# Reading an antibody interface on a Mesorhizobium DUF4304 protein

The target is a DUF4304 domain-containing protein from an unclassified Mesorhizobium, possibly just one domain of it. The site is mostly helical, with adjoining loops.

Target sequence: MSMDKKELTYLLNDELSRYGFRKKSTTWYRDLQESLQVVDLQKSNFSNLFYANICCVPGGMSVDGLPTPKENKCPIRIRLDSAFPKNKIEIQKALDLDSKEITDDDRATMISIFLRELILPFLENLKDLKNIKHSIESGLLDNGMVYVSAKKFLGISI

Starting antibody Fv: VH: EVKLVESGGGLVKPGGSLKLSCAASGFTVSSYRMSWVRQTADKRLEWVASITRSGIISYSGSVKGRFTISRDIARNILYLQMSSLRSEDTAMYYCARGDIDYFALDYWGQGTLVTVSA VL: DVVVTQTPLSLPVSLGDQASISCRSSQSAQYPLLSVLLEWYLQKPGQSPKLLIYKASNRASGVPDRFSGSGSGTDFTLKISRVEAEDLGVYYCFQNLMSPRTFGGGTKLEIK

Backbone model:
């Protein structure tokens, strides 16, 4: 039986919950006080290809007054495969439920490795206001989206 | 103390069935990837089957369709239901725990011997 | 299936010698720039296999520092800097990245 969206979501939740994330639909939140961290699973319009989005809200910023804002409202966000272009093929393969190239067991192993070696270390660079500012200034988020409001909040020259 | 104890091995004729059990203590089986690994008389090791924390199951090609891995979380037992047994299934069957982080087989039981012979 | 080939099949040594065992995987045991899921196990006579090395080079808990692992991609090596009697047995490498997971054929470390 091929993995579906429900099973992929369960697999991600099994891993992310071990690291302090809590799920709301297909979006995971971890509040480190100076950083609200977000991981989001987004389905392609045309297939069972999914994207993993990494987001954060700097502590003290409000996003519509919500404690768990939607991914597309987060002032800092980047797609996992844009953050790690050298692993783009493997990331897309792991998140492509139409792919016949890998087994569900392979997918589970890939997701575990990517979480531990790509997603979580990337989020460590966004763990507090100082690290968020450094990460923006150093170009870590250049392939993603950083709102002017987040730059102003962090005191970054525009 | 982490401990794994296999049982249920024995002598069976080709085409027969056996159900192996692996009783775990010192940890919860549903918290780890659990595997069956077998060793033939020539000392070769073969991975047989695994079940992940989330319940994703995989089999080697040699046993797929004939063997079923399962677990009883309440009793903390891993099972291997073997059907349509063949002489090449003769082996010592080990239960092994996969480490949380990278799934290395960090604990093994003592094994239970399965012999398939006419 | 990923084929894992060990050499040599038998490795006779004197106590105190350095020993070296090779493992080659027909496909990479790692994704680009990420950790290698390649392990080494030792099975002493009459015992179950025990984990020695994980991620190609990390010693498992309680494993002496005379054991070292190295390699990446498809080629891996286990070295024992000074063989002791307790090190005798059969060594297996295991690629744990792709299903089906596959063991090497084993290397018997034995006294000359």
């Amino acid at each position: 039986m091929s993995m579906d969206k429900k099973e992929l979501t369960y697999l991600l939740n099994d891993e992310l919950s071990r690291y302090g994330f809590r799920k709301k639909s297909t979006t995971w939140y971890r509040d480190l006080q100076e950083s609200l961290q977000v991981v989001d699973l987004q389905k392609s319009n045309f297939s069972n290809l999914f994207y993993a989005n990494i987001c954060c809200v700097p502590g003290g910023m409000s996003v519509d007054g919500l404690p768990t804002p939607k991914e597309n409202k987060c002032p800092i966000r980047i797609r996992l495969d844009s953050a790690f272009p050298k692993n783009k093929i493997e990331i897309q393969k792991a998140l492509d439920l139409d792919s016949k190239e890998i087994t569900d067991d392979d997918r589970a192993t890939m997701i575990s490795i990517f979480l531990r070696e790509l997603i979580l270390p990337f989020l460590e660079n966004l763990k507090d206001l100082k690290n968020i500012k450094h990460s923006i200034e150093s170009g870590l988020l250049d392939n993603g989206m950083v709102y002017v409001s987040a730059k102003k909040f962090l005191g970054i020259s525009i | 103390e982490v401990k794994l104890v296999e049982s249920g091995g024995g002598l069976v004729k080709p085409g027969g069935s056996l159900k192996l059990s692996c009783a775990a203590s010192g940890f919860t089986v549903s918290s780890y990837r659990m595997s069956w690994v077998r060793q033939t008389a020539d000392k070769r090791l073969e991975w047989v089957a695994s079940i992940t924390r989330s319940g994703i199951i995989s089999y080697s090609g040699s046993v797929k369709g004939r063997f079923t891995i399962s677990r009883d979380i309440a009793r903390n037992i891993l099972y291997l239901q073997m059907s349509s047994l063949r002489s090449e299934d003769t082996a010592m069957y080990y239960c092994a725990r996969g480490d949380i982080d990278y799934f290395a087989l960090d604990y093994w039981g003592q094994g239970t011997l399965v012999t398939v012979s006419a | 299936d990923v084929v894992v080939t060990q050499t040599p099949l038998s490795l006779p040594v004197s106590l105190g010698d350095q020993a070296s065992i090779s493992c080659r995987s027909s496909q990479s045991a790692q994704y680009p720039l990420l950790s290698v899921l390649l392990e080494w196990y030792l099975q002493k006579p009459g015992q179950s296999p025990k984990l020695l090395i994980y991620k190609a080079s990390n010693r498992a808990s309680g494993v002496p520092d005379r054991f070292s692992g190295s390699g990446s991609g498809t080629d891996f090596t286990l070295k024992i800097s000074r063989v002791e009697a307790e090190d005798l047995g059969v060594y297996y490498c295991f690629q744990n990245l792709m299903s089906p997971r596959t063991f090497g054929g084993g290397t018997k470390l034995e006294i000359k």

All structures and binding outcomes here come from computation, not experiment. Antibody residues carry HC (heavy chain) or LC (light chain), numbered sequentially along each chain; unprefixed residues are the target's. Each round modifies the parent, the best design so far.

## The helix around I113

Round 1 tries HC I100D with LC L34M. HC I100 makes a backbone hydrogen bond to R116, while LC L34 packs against I113, F114, E117 and L118. Predicted binding is essentially unchanged, and the parent stays. The aspartate keeps the backbone bond and adds a salt bridge to R18; methionine retains the hydrophobic contacts but loses E117. Either both are tolerated or their effects cancel.

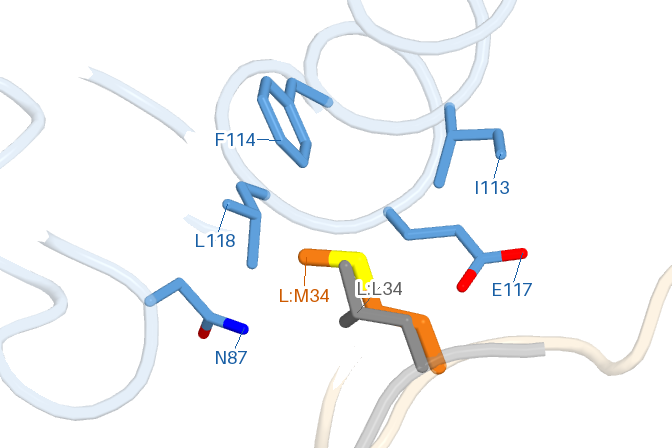
LC L34M near I113, F114, E117 and L118, with the old side chain gray, the new one orange and target residues blue. The close-ups each come from a single predicted structure, whose polar contacts are dashed; some don't hold up in repeat predictions, and the text doesn't count them.

Round 2 pairs HC R33K with LC L34Q, replacing an arginine that bonds to D105 and T109 along with that same leucine. The predicted effect is strongly negative. Lysine keeps the D105 salt bridge but misses T109, and glutamine finds no lasting contact. Both losses could matter: lysine offers fewer hydrogen-bond donors, and an amide suits a greasy patch poorly.

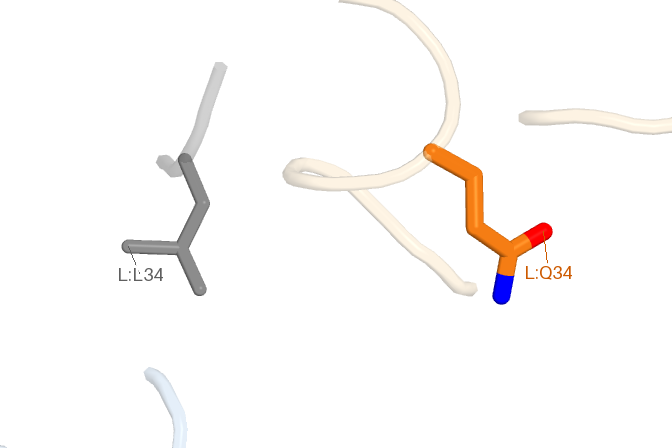
LC L34Q, with the old binder overlaid on the new pose and no target residue near enough to draw.

## CDR-H2 and the CDR-L1 rim

Round 3 introduces HC T52N and LC Q30E. The threonine only grazes D105, and the glutamine has no stable partner. The modelled interface improves, and this becomes the parent. The asparagine remains peripheral, but the glutamate rests against I89 and forms a salt bridge with K93. That charge pair is an appealing explanation, although HC S58 also gains a hydrogen bond to D105 and neither substitution is tested alone.

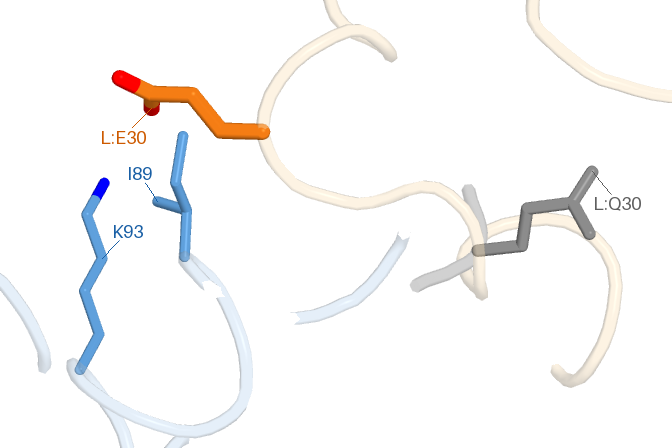
LC Q30E beside I89 and K93, with the old binder overlaid on the new pose.

Round 4 combines HC I56K and LC Y31N. The isoleucine lies against D104 and D105, the tyrosine against E90 and M110. The pair is predicted to destabilize the complex considerably. Lysine gains salt bridges to E7 and D104, but asparagine hardly reaches E90, and LC E30 loses I89 and K93. Removing the aromatic ring may unsettle CDR-L1 more than the new charge pairs can repay.

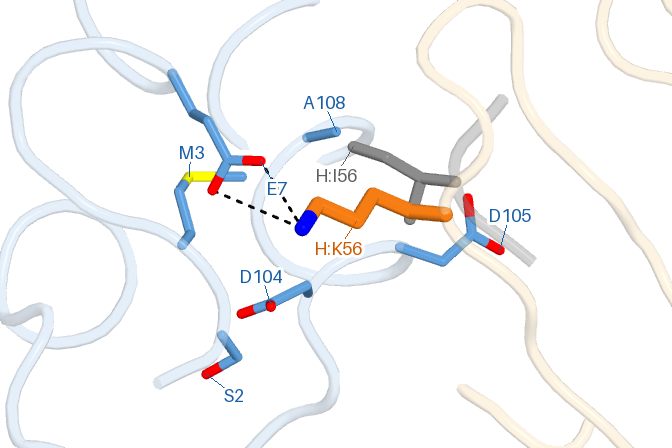
HC I56K among M3, E7, D104, D105 and A108.

Round 5 changes only HC S54N, where serine just brushes Y10. Predicted binding is stronger, so the substitution is kept. Asparagine packs against Y10 and hydrogen-bonds to D14, probably because its longer side chain brings a donor within reach of the carboxylate.

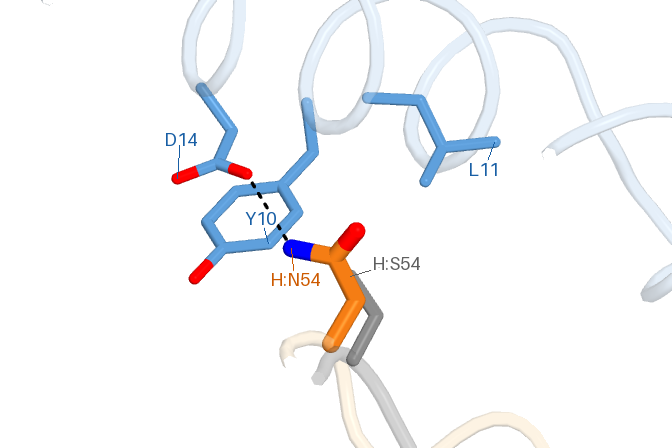
HC S54N beside Y10, L11 and D14.

Round 6 tests HC I56L/Y102P. The isoleucine still contacts D104 and D105; the tyrosine packs against I113 and E117 and hydrogen-bonds to the latter. The modelled interface deteriorates sharply. Leucine retains only D104, proline makes glancing contacts, and HC D101 loses its backbone bond to R116. Proline is the likelier cause, since it removes both ring and hydroxyl while constraining the CDR-H3 backbone.

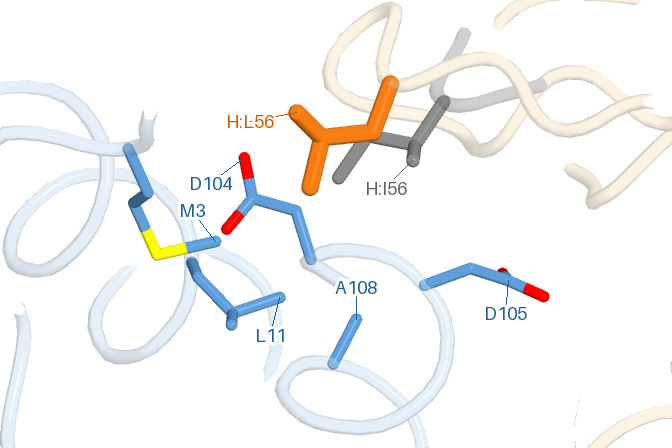
HC I56L near M3, L11, D104, D105 and A108.

## CDR-L3 and the approach to D106

Round 7 makes LC S99T, at a serine that hydrogen-bonds to D106 through both backbone and side chain. The predicted effect is neutral, leaving the parent in place. Threonine preserves those bonds and reaches T103, but HC D101 loses its backbone bond to R116 and LC M98 leaves D106, perhaps offsetting the gain.

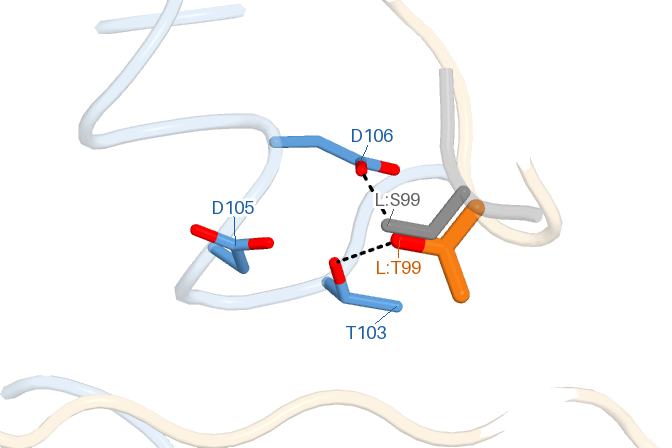
LC S99T beside T103, D105 and D106.

Round 8 tries LC P32V/S99T, with the proline resting on E90 and the serine bonded to D106. This combination is predicted to stabilize the complex and becomes the parent. Valine makes a backbone hydrogen bond to E90, threonine again touches T103 and D106, and LC M98 gains I102. Since LC S99T alone was neutral, valine probably makes the difference, alone or with threonine. Unlike proline, it has a backbone NH to donate.

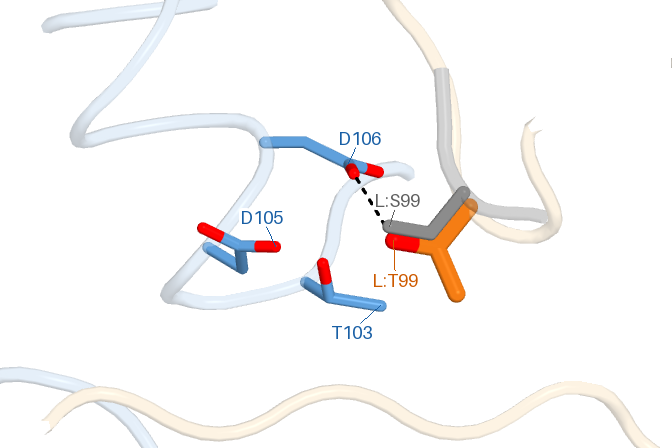
LC S99T, from the double substitution, beside T103, D105 and D106.

Round 9 combines HC I100D and LC T99R. The isoleucine now only skims R18 and R116, while the threonine contacts T103 and bonds to D106. Predicted binding is much weaker. Aspartate again pairs with R18, but arginine scarcely touches T103 or D106, and LC R101 loses its bond to T109. Given the neutral round 1, suspicion falls on arginine, which may be too long for a spot that fits a small hydroxyl residue.

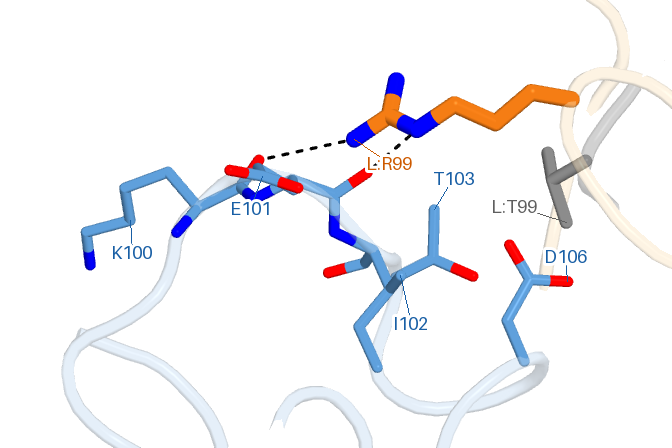
LC T99R near E101, I102, T103 and D106, with the old binder overlaid on the new pose.

## The hydrophobic patch under CDR-L1

Round 10 tests LC E30H/L34W. The glutamate contacts I89 and K93; the leucine now packs against E90, M110, I113 and F114, with a backbone bond to E90. The predicted effect is negative. Histidine loses the salt bridge and merely grazes E90, while tryptophan holds no consistent contact. Lost charge pairing and excess bulk are both plausible causes.

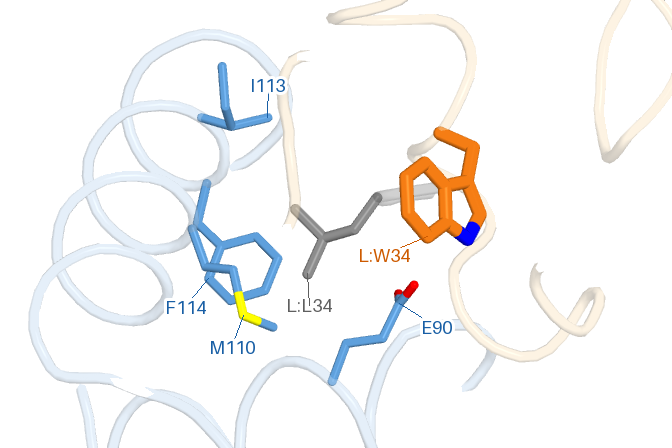
LC L34W near E90, M110, I113 and F114.

Round 11 makes LC L34M/K55N, changing that leucine and a lysine salt-bridged to E117. The modelled interface deteriorates markedly. The shorter, neutral asparagine barely reaches E117, and methionine has no settled contact. Methionine did pack in round 1, so the lost salt bridge or the since-altered CDR-L1 may explain the difference.

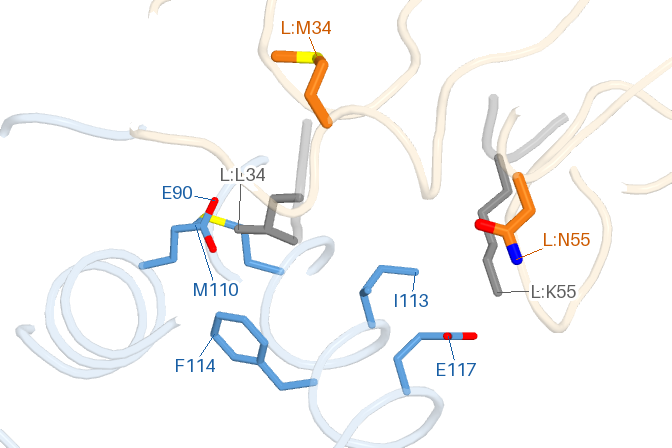
LC L34M/K55N near E90, M110, I113, F114 and E117.

Round 12 tries LC L34F/M98R, replacing the leucine on the hydrophobic patch and a methionine that lies against I102. Predicted binding is weaker. Arginine gains a salt bridge to D106 and a hydrogen bond to the E101 backbone, but phenylalanine fails to settle on the target. Hydrophobicity alone seems insufficient at LC position 34; shape probably matters too.

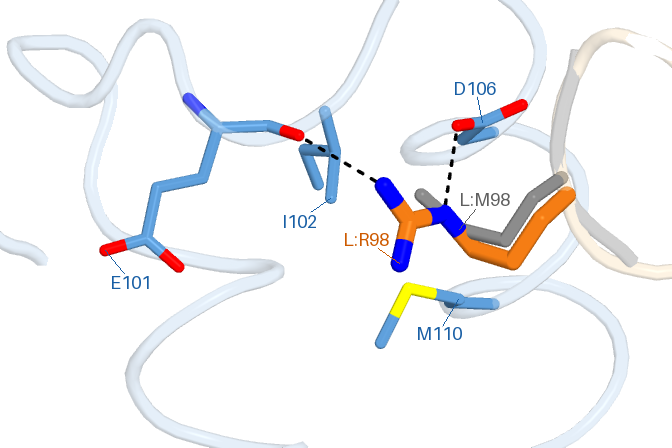
LC M98R among E101, I102, D106 and M110.

## Charged contacts across the site

Round 13 introduces HC I56K/D101W. The isoleucine packs against L11, D104 and D105, and the aspartate forms a salt bridge with R116. The pair is predicted to destabilize the complex. Lysine pairs with E7 but gives up that packing, while tryptophan keeps packing and a backbone bond with R116 without any charge pairing. HC N54 also loses L11 and D14, so the cost may be spread across both loops.

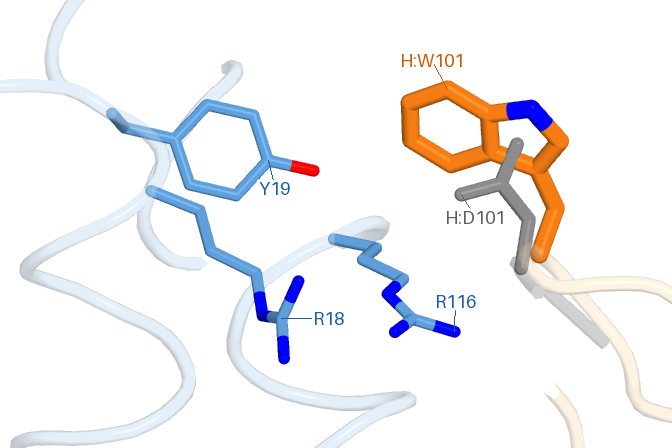
HC D101W beside R18, Y19 and R116.

Round 14 pairs HC R53I with LC R101F. The HC arginine forms a salt bridge with D14, though it sits near the like-charged R18; the LC arginine bridges D105 and D106 and hydrogen-bonds to T109. The predicted effect is strongly negative. The complex cannot be modelled reliably, so new contacts are unknown. Stripping positive partners from these aspartates is a reasonable explanation, but the substitutions cannot be separated.

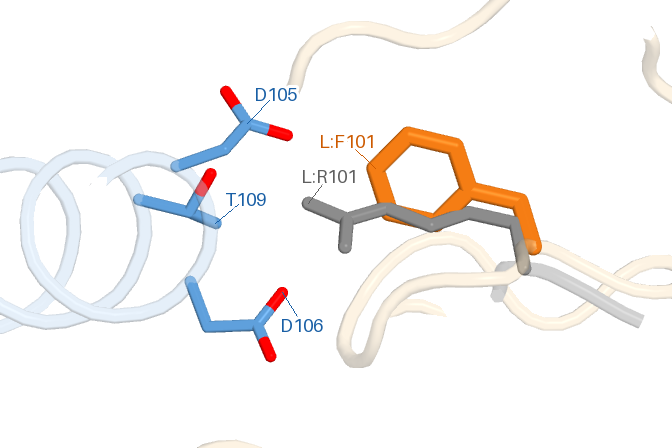
LC R101F with D105, D106 and T109.

## The whole interface

The best design comes from round 8 and carries HC T52N/S54N and LC Q30E/P32V/S99T. Its predicted binding is much stronger than the starting antibody's, with a confidently modelled interface.

Final sequence: VH: EVKLVESGGGLVKPGGSLKLSCAASGFTVSSYRMSWVRQTADKRLEWVASINRNGIISYSGSVKGRFTISRDIARNILYLQMSSLRSEDTAMYYCARGDIDYFALDYWGQGTLVTVSA VL: DVVVTQTPLSLPVSLGDQASISCRSSQSAEYVLLSVLLEWYLQKPGQSPKLLIYKASNRASGVPDRFSGSGSGTDFTLKISRVEAEDLGVYYCFQNLMTPRTFGGGTKLEIK

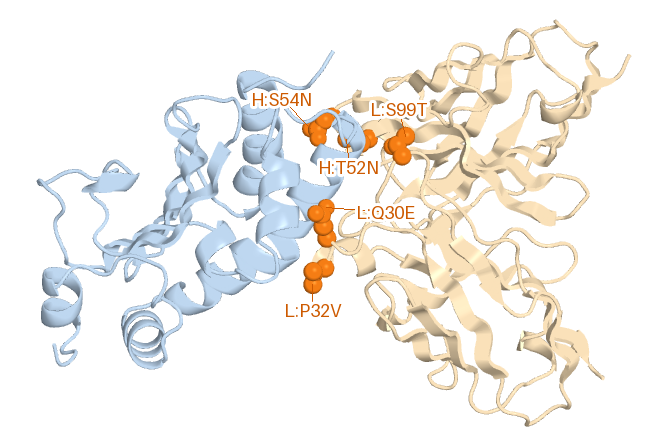
The final complex, with the target pale blue, the binder pale orange and side chains that differ from the start as orange spheres.

Remembering that most substitutions came in pairs, the predictions favor matched charges around a closely fitted hydrophobic patch. On the acidic side, that means arginines at HC 33 and LC 101 for D105, D106 and T109, a small hydroxyl residue at LC 99, and lysine at LC 55 for E117. Target D14 takes arginine at HC 53 and asparagine at HC 54, while K93 and R116 take acids at LC 30 and HC 101.

For packing around M110, I113 and F114, they favor leucine at LC 34 and tyrosines at LC 31 and HC 102, with valine over proline at LC 32 and isoleucine retained at HC 56. They argue against polar or aromatic replacements at LC 34, proline at HC 102, arginine at LC 99, and buying a new salt bridge at the expense of established packing.